The target is a HicB-like antitoxin of toxin-antitoxin system domain-containing protein from Achromobacter.

Target sequence: MQTAKWDFQIAQPERDGDEWRIGYTLISPIAGVPSESIAIDERFHSAHGAIAEATRLAQIHIADLNGEAPTFERPSDSEVPFDKDQRF

Starting nanobody (VHH), numbered sequentially along the chain: EVQLVESGGGLVQPGGSLRLSCAASDYSFSSYVHGWYRQAPGKGREFVAAILSNGRTIYADSVKGRFTISRDNSKNTVYLQMNSLRAEDTAVYYCAATNFSRGAKRYWGQGTQVTVSS

Predicted structure:
Amino acid sequence: MQTAKWDFQIAQPERDGDEWRIGYTLISPIAGVPSESIAIDERFHSAHGAIAEATRLAQIHIADLNGEAPTFERPSDSEVPFDKDQRF
Amino acid sequence: EVQLVESGGGLVQPGGSLRLSCAASDYSFSSYVHGWYRQAPGKGREFVAAILSNGRTIYADSVKGRFTISRDNSKNTVYLQMNSLRAEDTAVYYCAATNFSRGAKRYWGQGTQVTVSS
């Protein structure tokens, strides 16, 4: 885990009538394992809003997958009952 | 089916505090990422806070130091403690839940109104 982390790439927003739809791709940290496309099951009022929210959601998603490296400003999370077995 | 119900909204004076609750239905609560969003009239929905499946927390810069997200897995409930409230915090607050195992489907509650007004 220390040497590899999940990353993401935001897809181009696409018009869906008067709204916008968007997704993102998870980039695997394991060589040879393909990326995974993630559809966001929501619509947005602008392309800019779609990109902003997709970015936020992707950031949360990879933070959850990576077990979030120690945060730079977090005072302490030593009491977090992190179970490092198979759950994600 | 994931179902979320917010409560605890209301009218409060600037500088005051409120605690929002989000009661979750029968699902594997602890494996979901939970969050709070808010939407003021005429504005887009804004991220407020999230609590990851491992218990770590993420906050928007505008609320950091004033708001605290937490959860109680035994009660299937997520909380948002809001302190030092300001007029700009006035919004409908929505609870969200996402299981990221293979997708990004979010489930939303109906929202609870928070009004900060003297």
């Amino acid at each position: 885990m220390q040497t590899a982390k999940w990353d993401f790439q935001i897809a181009q927003p696409e018009r869906d009538g008067d709204e916008w739809r968007i997704g993102y791709t998870l980039i695997s940290p394991i060589a040879g394992v393909p990326s995974e496309s993630i559809a966001i099951d929501e619509r947005f009022h602008s392309a800019h809003g779609a990109i902003a929210e997709a970015t936020r959601l992707a950031q949360i998603h990879i933070a959850d997958l990576n077990g979030e490296a120690p945060t730079f400003e977090r005072p302490s999370d030593s009491e977090v009952p992190f179970d490092k077995d198979q759950r994600f | 089916e994931v179902q979320l119900v917010e409560s605890g909204g209301g009218l409060v004076q600037p500088g005051g505090s409120l605690r929002l609750s989000c009661a979750a239905s029968d699902y594997s609560f602890s494996s979901y990422v939970h969050g709070w969003y808010r939407q003021a009239p005429g504005k887009g929905r804004e991220f407020v806070a999230a609590i990851l499946s491992n218990g770590r927390t993420i906050y928007a810069d505008s609320v950091k130091g004033r708001f605290t997200i937490s959860r109680d897995n035994s009660k299937n409930t997520v909380y948002l403690q809001m302190n030092s409230l300001r007029a700009e915090d006035t919004a409908v607050y929505y609870c969200a839940a996402t299981n990221f195992s293979r997708g990004a489907k979010r489930y939303w509650g109906q929202g609870t109104q928070v009004t900060v007004s003297s």

All structures here are computed, so every effect on binding is a prediction, not a measurement.

The first mutant, A104V in CDR3, is predicted to bind more tightly than the starting design. Ala104 lies against the target's Tyr24. In an adjusted pose, valine keeps that contact and also reaches Ile40 and Leu57, while its backbone hydrogen-bonds to the backbone of target Ala39 and Asp41. The branched side chain probably fills a hydrophobic patch between the target's strands and helix, and valine's preference for an extended backbone may help CDR3 pair with the strand edge. This mutant becomes the incumbent.

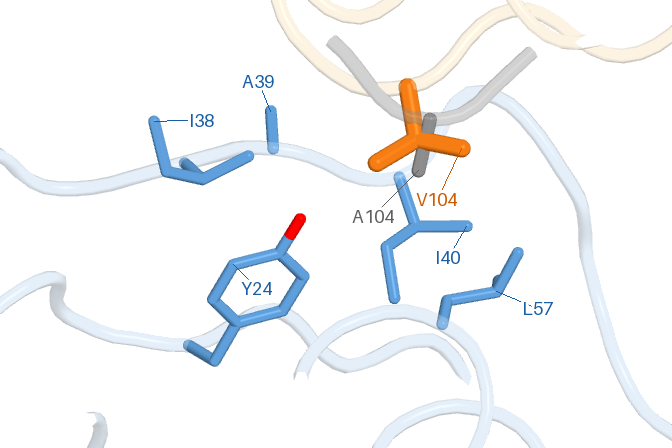
A104V near target Tyr24, Ile38, Ala39, Ile40 and Leu57, with the old binder laid onto the new pose, the old side chain in gray, the new one in orange and target residues in blue. These views use one predicted model apiece and draw its polar contacts as dashes; the text counts only contacts that most of the models share.

R56H, in CDR2, scores level with the incumbent. The binder's Arg56 only grazes target Gly67, Glu68 and Ala69. With the binder repositioned, histidine hydrogen-bonds to the Gly67 backbone and rests against Glu68 and Ala69. These closer contacts bring no net gain, perhaps because they merely replace interactions with water. Arg56 stays.

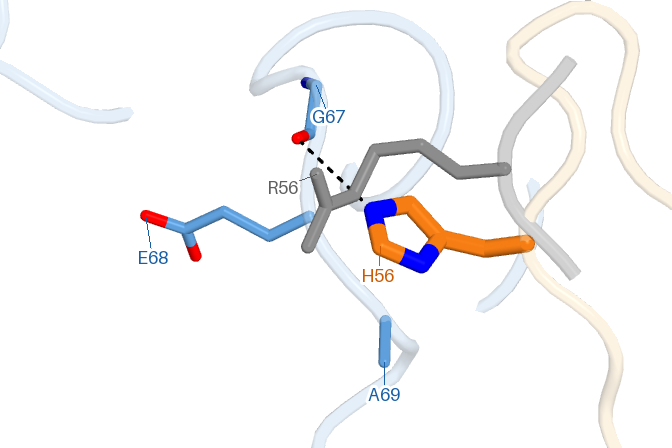
R56H beside target Gly67, Glu68 and Ala69.

With K105A, the nanobody is predicted to bind more weakly. Lys105 in CDR3 forms a salt bridge with the target's Asp41, whereas alanine makes no lasting contact with the target, and the pose changes. The lost charge pair is a likely cost in this version of the interface, so lysine is kept.

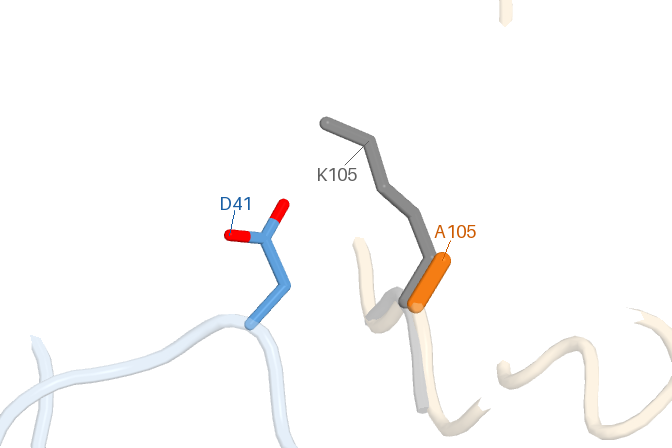
K105A and target Asp41.

R106Y scores far below the incumbent. Arg106, also in CDR3, forms salt bridges with target Glu42 and Glu53 and lies against Leu57. The tyrosine mutant yields no reliable model of the complex, so its contacts cannot be read. A neutral ring is presumably a poor substitute for a long, positively charged side chain that can span neighboring carboxylates. Arg106 is retained.

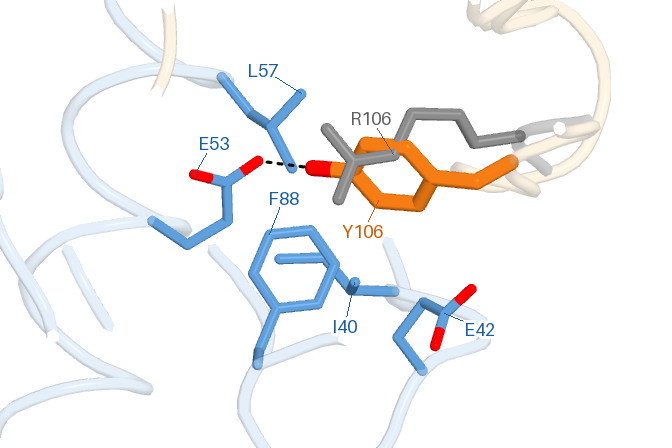
R106Y with target Ile40, Glu42, Glu53, Leu57 and Phe88.

The CDR2 mutant L52W is predicted to bind more weakly than the incumbent. Leu52 sits against Ala63 and Asp64 on the target's helix. Tryptophan keeps these contacts and adds Ile60, but the binder moves and the neighboring Ser53 loses a hydrogen bond to Asp64. The larger side chain seems to gain surface at the expense of the polar contact next door. Leucine stays.

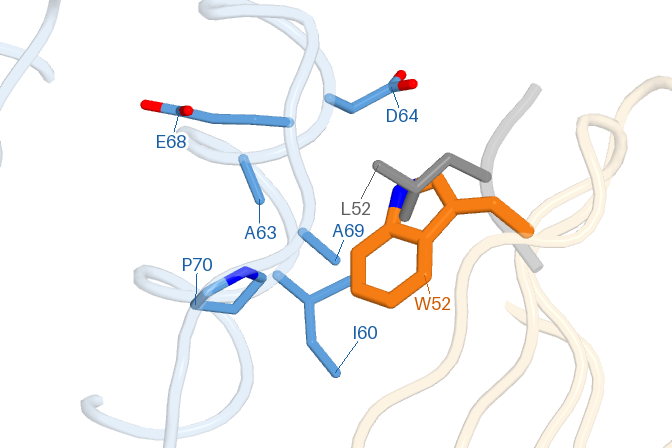
L52W among target Ile60, Ala63, Asp64, Glu68, Ala69 and Pro70.

F100L, in CDR3, scores well below the incumbent, a large drop for an exchange of hydrophobic residues. Phe100 covers Ile60 and His61 on the target's helix. Leucine holds only His61, and the binder settles differently. The reach and flat face of the ring are probably needed to cover this stretch of helix, and the mutation is discarded.

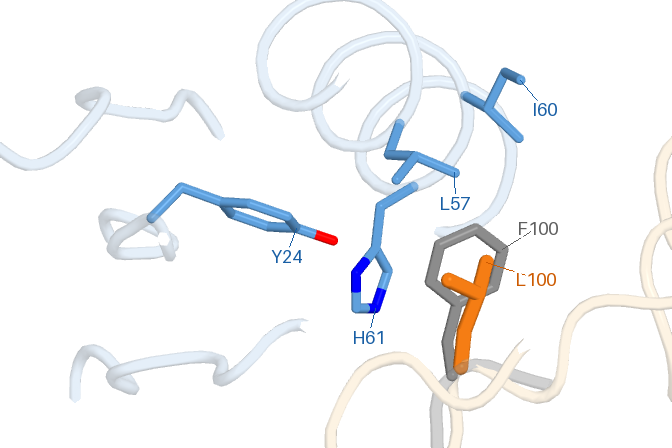
F100L with target Tyr24, Leu57, Ile60 and His61.

G103T is predicted to bind more tightly. Gly103 in CDR3 only brushes target Ile38 and Ala39, and threonine is in similarly light contact with Ala39 and Asp41. The clearer change is at the adjacent binder residue. In the new pose, Arg102 lies against target Glu36, forms a salt bridge with it and makes a backbone-to-backbone hydrogen bond with Ala39. Replacing flexible glycine with a β-branched residue may hold the loop in a shape that follows the target's strand. This mutant takes over as the incumbent.

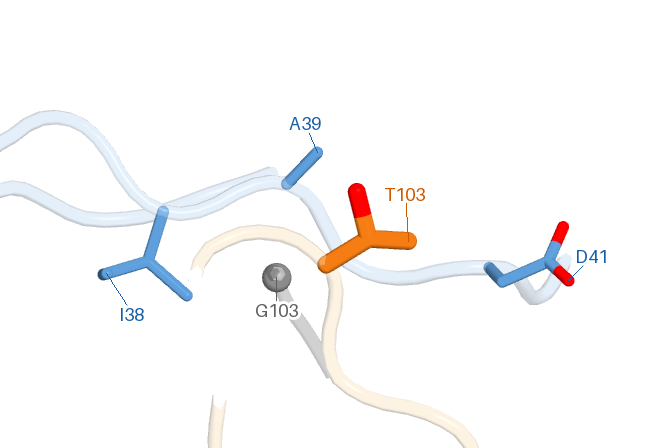
G103T alongside target Ile38, Ala39 and Asp41.

Combining S53T, S101G and T103I gives a mutant that scores above the incumbent. In CDR2, Thr53 preserves the backbone and side-chain hydrogen bonds that serine makes to target Asp64 and also nestles against that residue. In CDR3, Gly101 skims target Ile38 and His61 just as serine does, while Ile103 turns a faint contact with Asp41 into firm packing.

The binder also shifts, bringing its framework Tyr37 against the target's terminal Phe88 and its Arg45 close to the like-charged target Arg87. Added packing is a plausible source of the gain, but the mutations arrive together and none can be credited alone. All three are carried forward in the new incumbent.

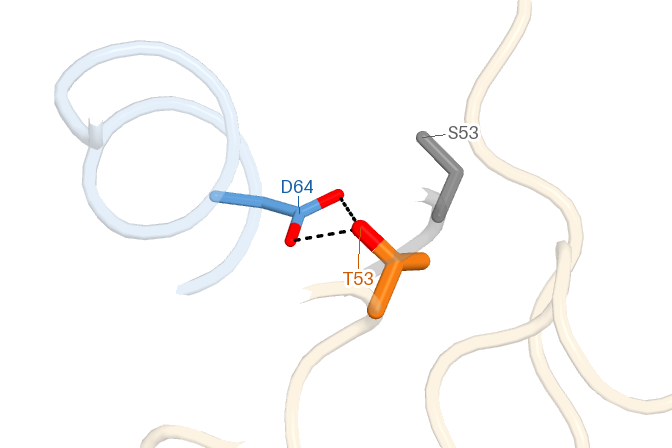
S53T beside target Asp64.

The mutant carrying F100Y, G101I and R106K scores far below the incumbent. Before the change, Phe100 covers target Leu57, Ile60 and His61, Gly101 lightly meets Ile38 and His61, and Arg106 bridges Glu42 and Glu53 while touching Leu57. Afterward, no dependable binding arrangement emerges. Tyrosine adds a hydroxyl at a largely hydrophobic site, isoleucine adds bulk where there was none, and lysine keeps the charge but loses arginine's broad hydrogen-bonding group. Any of these could be responsible, and none is adopted.

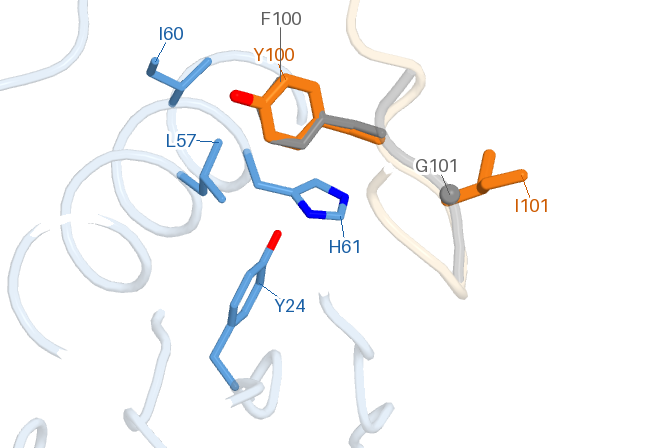
F100Y and G101I with target Tyr24, Leu57, Ile60 and His61.

I103G, which restores the starting residue, is predicted to bind much more weakly. Isoleucine's packing against target Asp41 gives way to glancing contact with Ile38 and Ala39. The pose changes, the binder's Arg45 moves away from target Arg87, and Arg102 loses both its salt bridge to Glu36 and its backbone bond to Ala39. These Arg102 interactions are the ones that appear with G103T, which supports the idea that a β-branched residue at 103 organizes the loop around it. Ile103 stays.

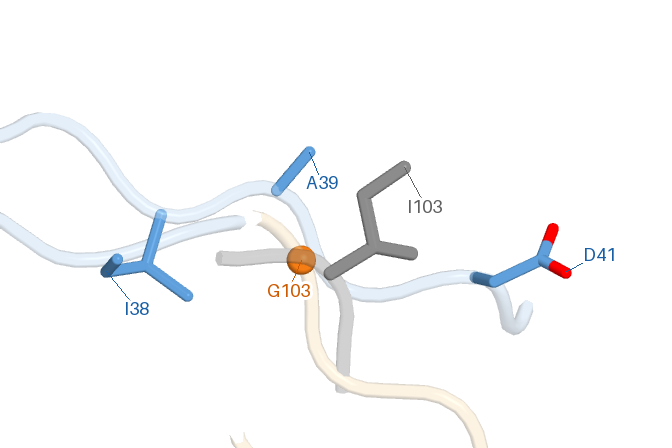
I103G alongside target Ile38, Ala39 and Asp41.

K105T scores about the same as the incumbent. In the current interface, Lys105 has only marginal contact with target Asp41, and so does threonine. Elsewhere, the binder's Val33 loses contact with target Ile60 at no evident net cost. The contrast with K105A may arise because there is no longer a salt bridge to lose, although threonine could also suit the loop better than alanine does. The incumbent is unchanged.

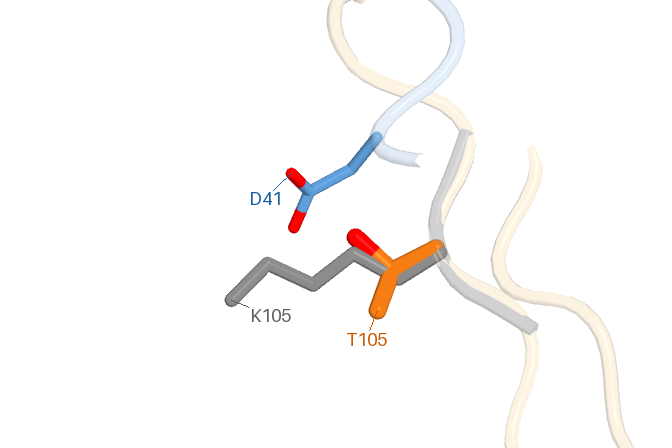
K105T and target Asp41.

For L52R, the prediction is that the nanobody binds more weakly. Arginine keeps leucine's contacts with target Ala63 and Asp64, adding a salt bridge to Asp64 and a hydrogen bond to the Glu68 backbone. Framework Trp108 also gains a hydrogen bond to target Glu42. However, the binder's Thr53 loses its hydrogen bonds and its packing with Asp64. As with tryptophan, a larger residue at 52 appears to disturb its neighbor, and even a new charge pair does not compensate. Leu52 is kept.

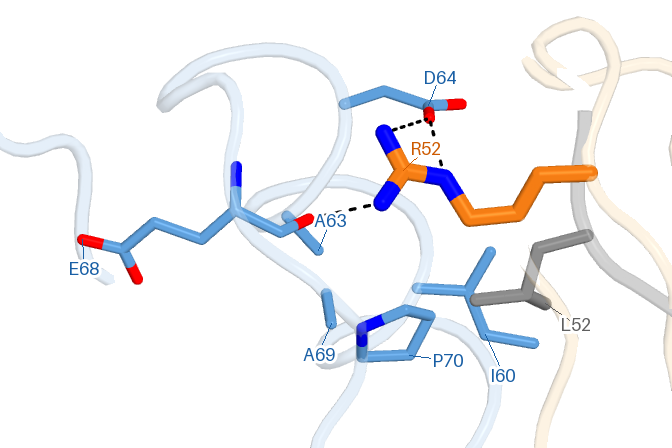
L52R among target Ile60, Ala63, Asp64, Glu68, Ala69 and Pro70.

The CDR2 mutation I58V leaves predicted binding essentially unchanged. Ile58 touches target Ile60, whereas the shorter valine lies against Pro70 and Phe72. The binder's Arg56 gains contact with Ala69, and its Trp108 hydrogen-bonds to Glu42. Meanwhile, Tyr37 and Trp108 let go of target Phe88, and Arg45 leaves the vicinity of Arg87. Gains and losses seem to balance, and isoleucine remains.

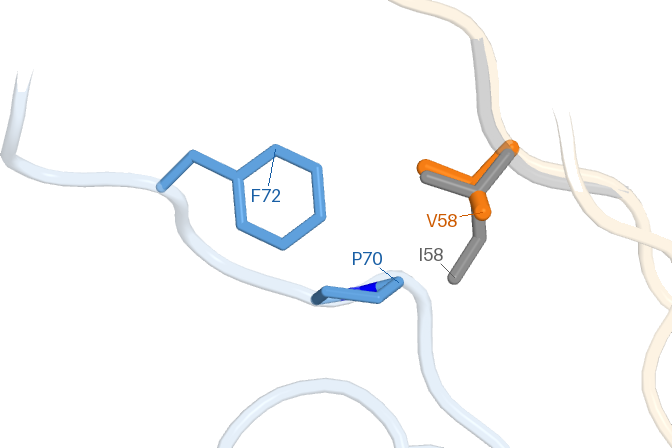
I58V near target Pro70 and Phe72, with the old binder laid onto the new pose.

L52F scores below the incumbent. Where leucine meets target Ala63 and Asp64, phenylalanine meets Ile60, Ala63 and Pro70. The binder is displaced, its Arg45 is no longer near target Arg87, and Thr53 loses its backbone hydrogen bond to Asp64. Tryptophan, arginine and phenylalanine differ in chemistry, yet each is larger than leucine and each costs hydrogen bonding between position 53 and Asp64. That points to a size limit at 52, and leucine again stays.

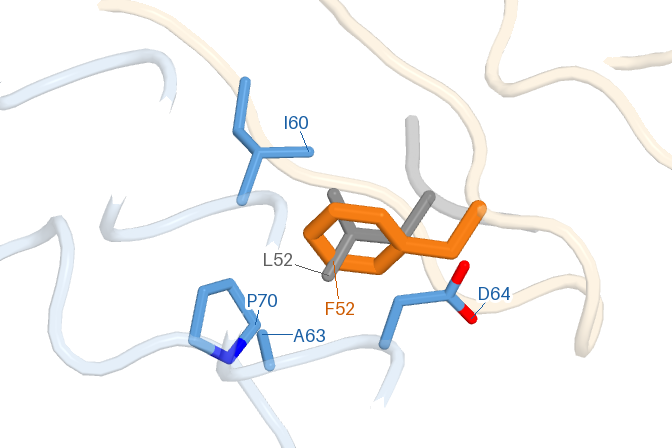
L52F with target Ile60, Ala63, Asp64 and Pro70.

N54L, in CDR2, scores neither above nor below the incumbent to any clear degree. Asparagine and leucine both sit at the fringe of target Asp64 and Gly67, which may be why polarity matters little here. The pose moves, separating the binder's Tyr37 and Trp108 from target Phe88, and its Arg45 from Arg87. As with I58V, these framework contacts disappear without a net penalty. Asn54 is retained.

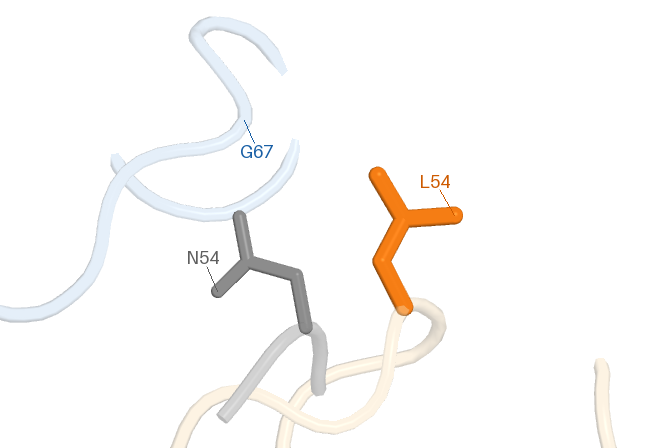
N54L near target Gly67.

The F100I mutant is predicted to bind more weakly. Phenylalanine spans target Leu57, Ile60 and His61, but isoleucine, like leucine before it, reaches only His61. The effect extends to CDR2, where Leu52 and Thr53 lose their packing against target Asp64 and Thr53 loses its backbone hydrogen bond. The ring may therefore help seat both loops on the helix. Phe100 stays.

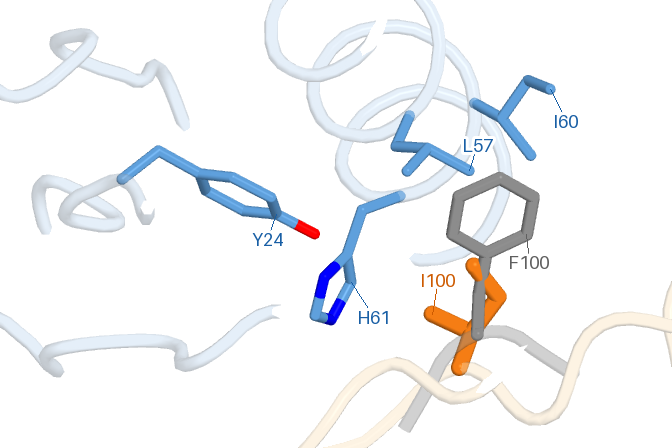
F100I with target Tyr24, Leu57, Ile60 and His61.

The best design overall is the incumbent formed by combining S53T, S101G and T103I. Relative to the start it carries S53T, S101G, G103I and A104V. It scores far above the starting nanobody, and its interface is modeled with confidence.

Final sequence: EVQLVESGGGLVQPGGSLRLSCAASDYSFSSYVHGWYRQAPGKGREFVAAILTNGRTIYADSVKGRFTISRDNSKNTVYLQMNSLRAEDTAVYYCAATNFGRIVKRYWGQGTQVTVSS

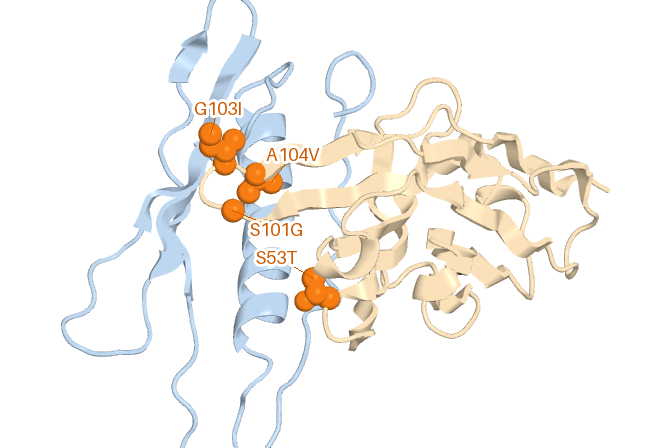
The whole final complex, with the target in pale blue, the binder in pale orange and the side chains that differ from the start as orange spheres.

Against this target, the predictions favor a CDR3 that pairs its backbone with Ala39 and Asp41 while also gripping the adjacent helix. Valine at binder position 104 suits the hydrophobic patch at target Tyr24 and Ile40. A β-branched residue at 103, isoleucine in the best design, appears to position Arg102 for its salt bridge with target Glu36, and glycine there is best avoided. Position 100 favors phenylalanine over leucine or isoleucine for covering target Leu57, Ile60 and His61. Position 106 favors arginine over tyrosine between target Glu42 and Glu53, while lysine there is untested on its own.

In CDR2, the models favor serine or threonine at 53 hydrogen-bonding to target Asp64, with leucine beside it at 52. Larger residues at 52 are best avoided, even when they add contacts of their own. Binder positions 54, 56 and 58 tolerate the substitutions tried, and 105 accepts threonine in the final interface, although alanine is unfavorable in an earlier one. Framework contacts with the target's Arg87 and Phe88 appear dispensable. The predictions give priority to preserving the strand pairing, the ring on the helix, the arginine salt bridges and the hydrogen bonds to Asp64.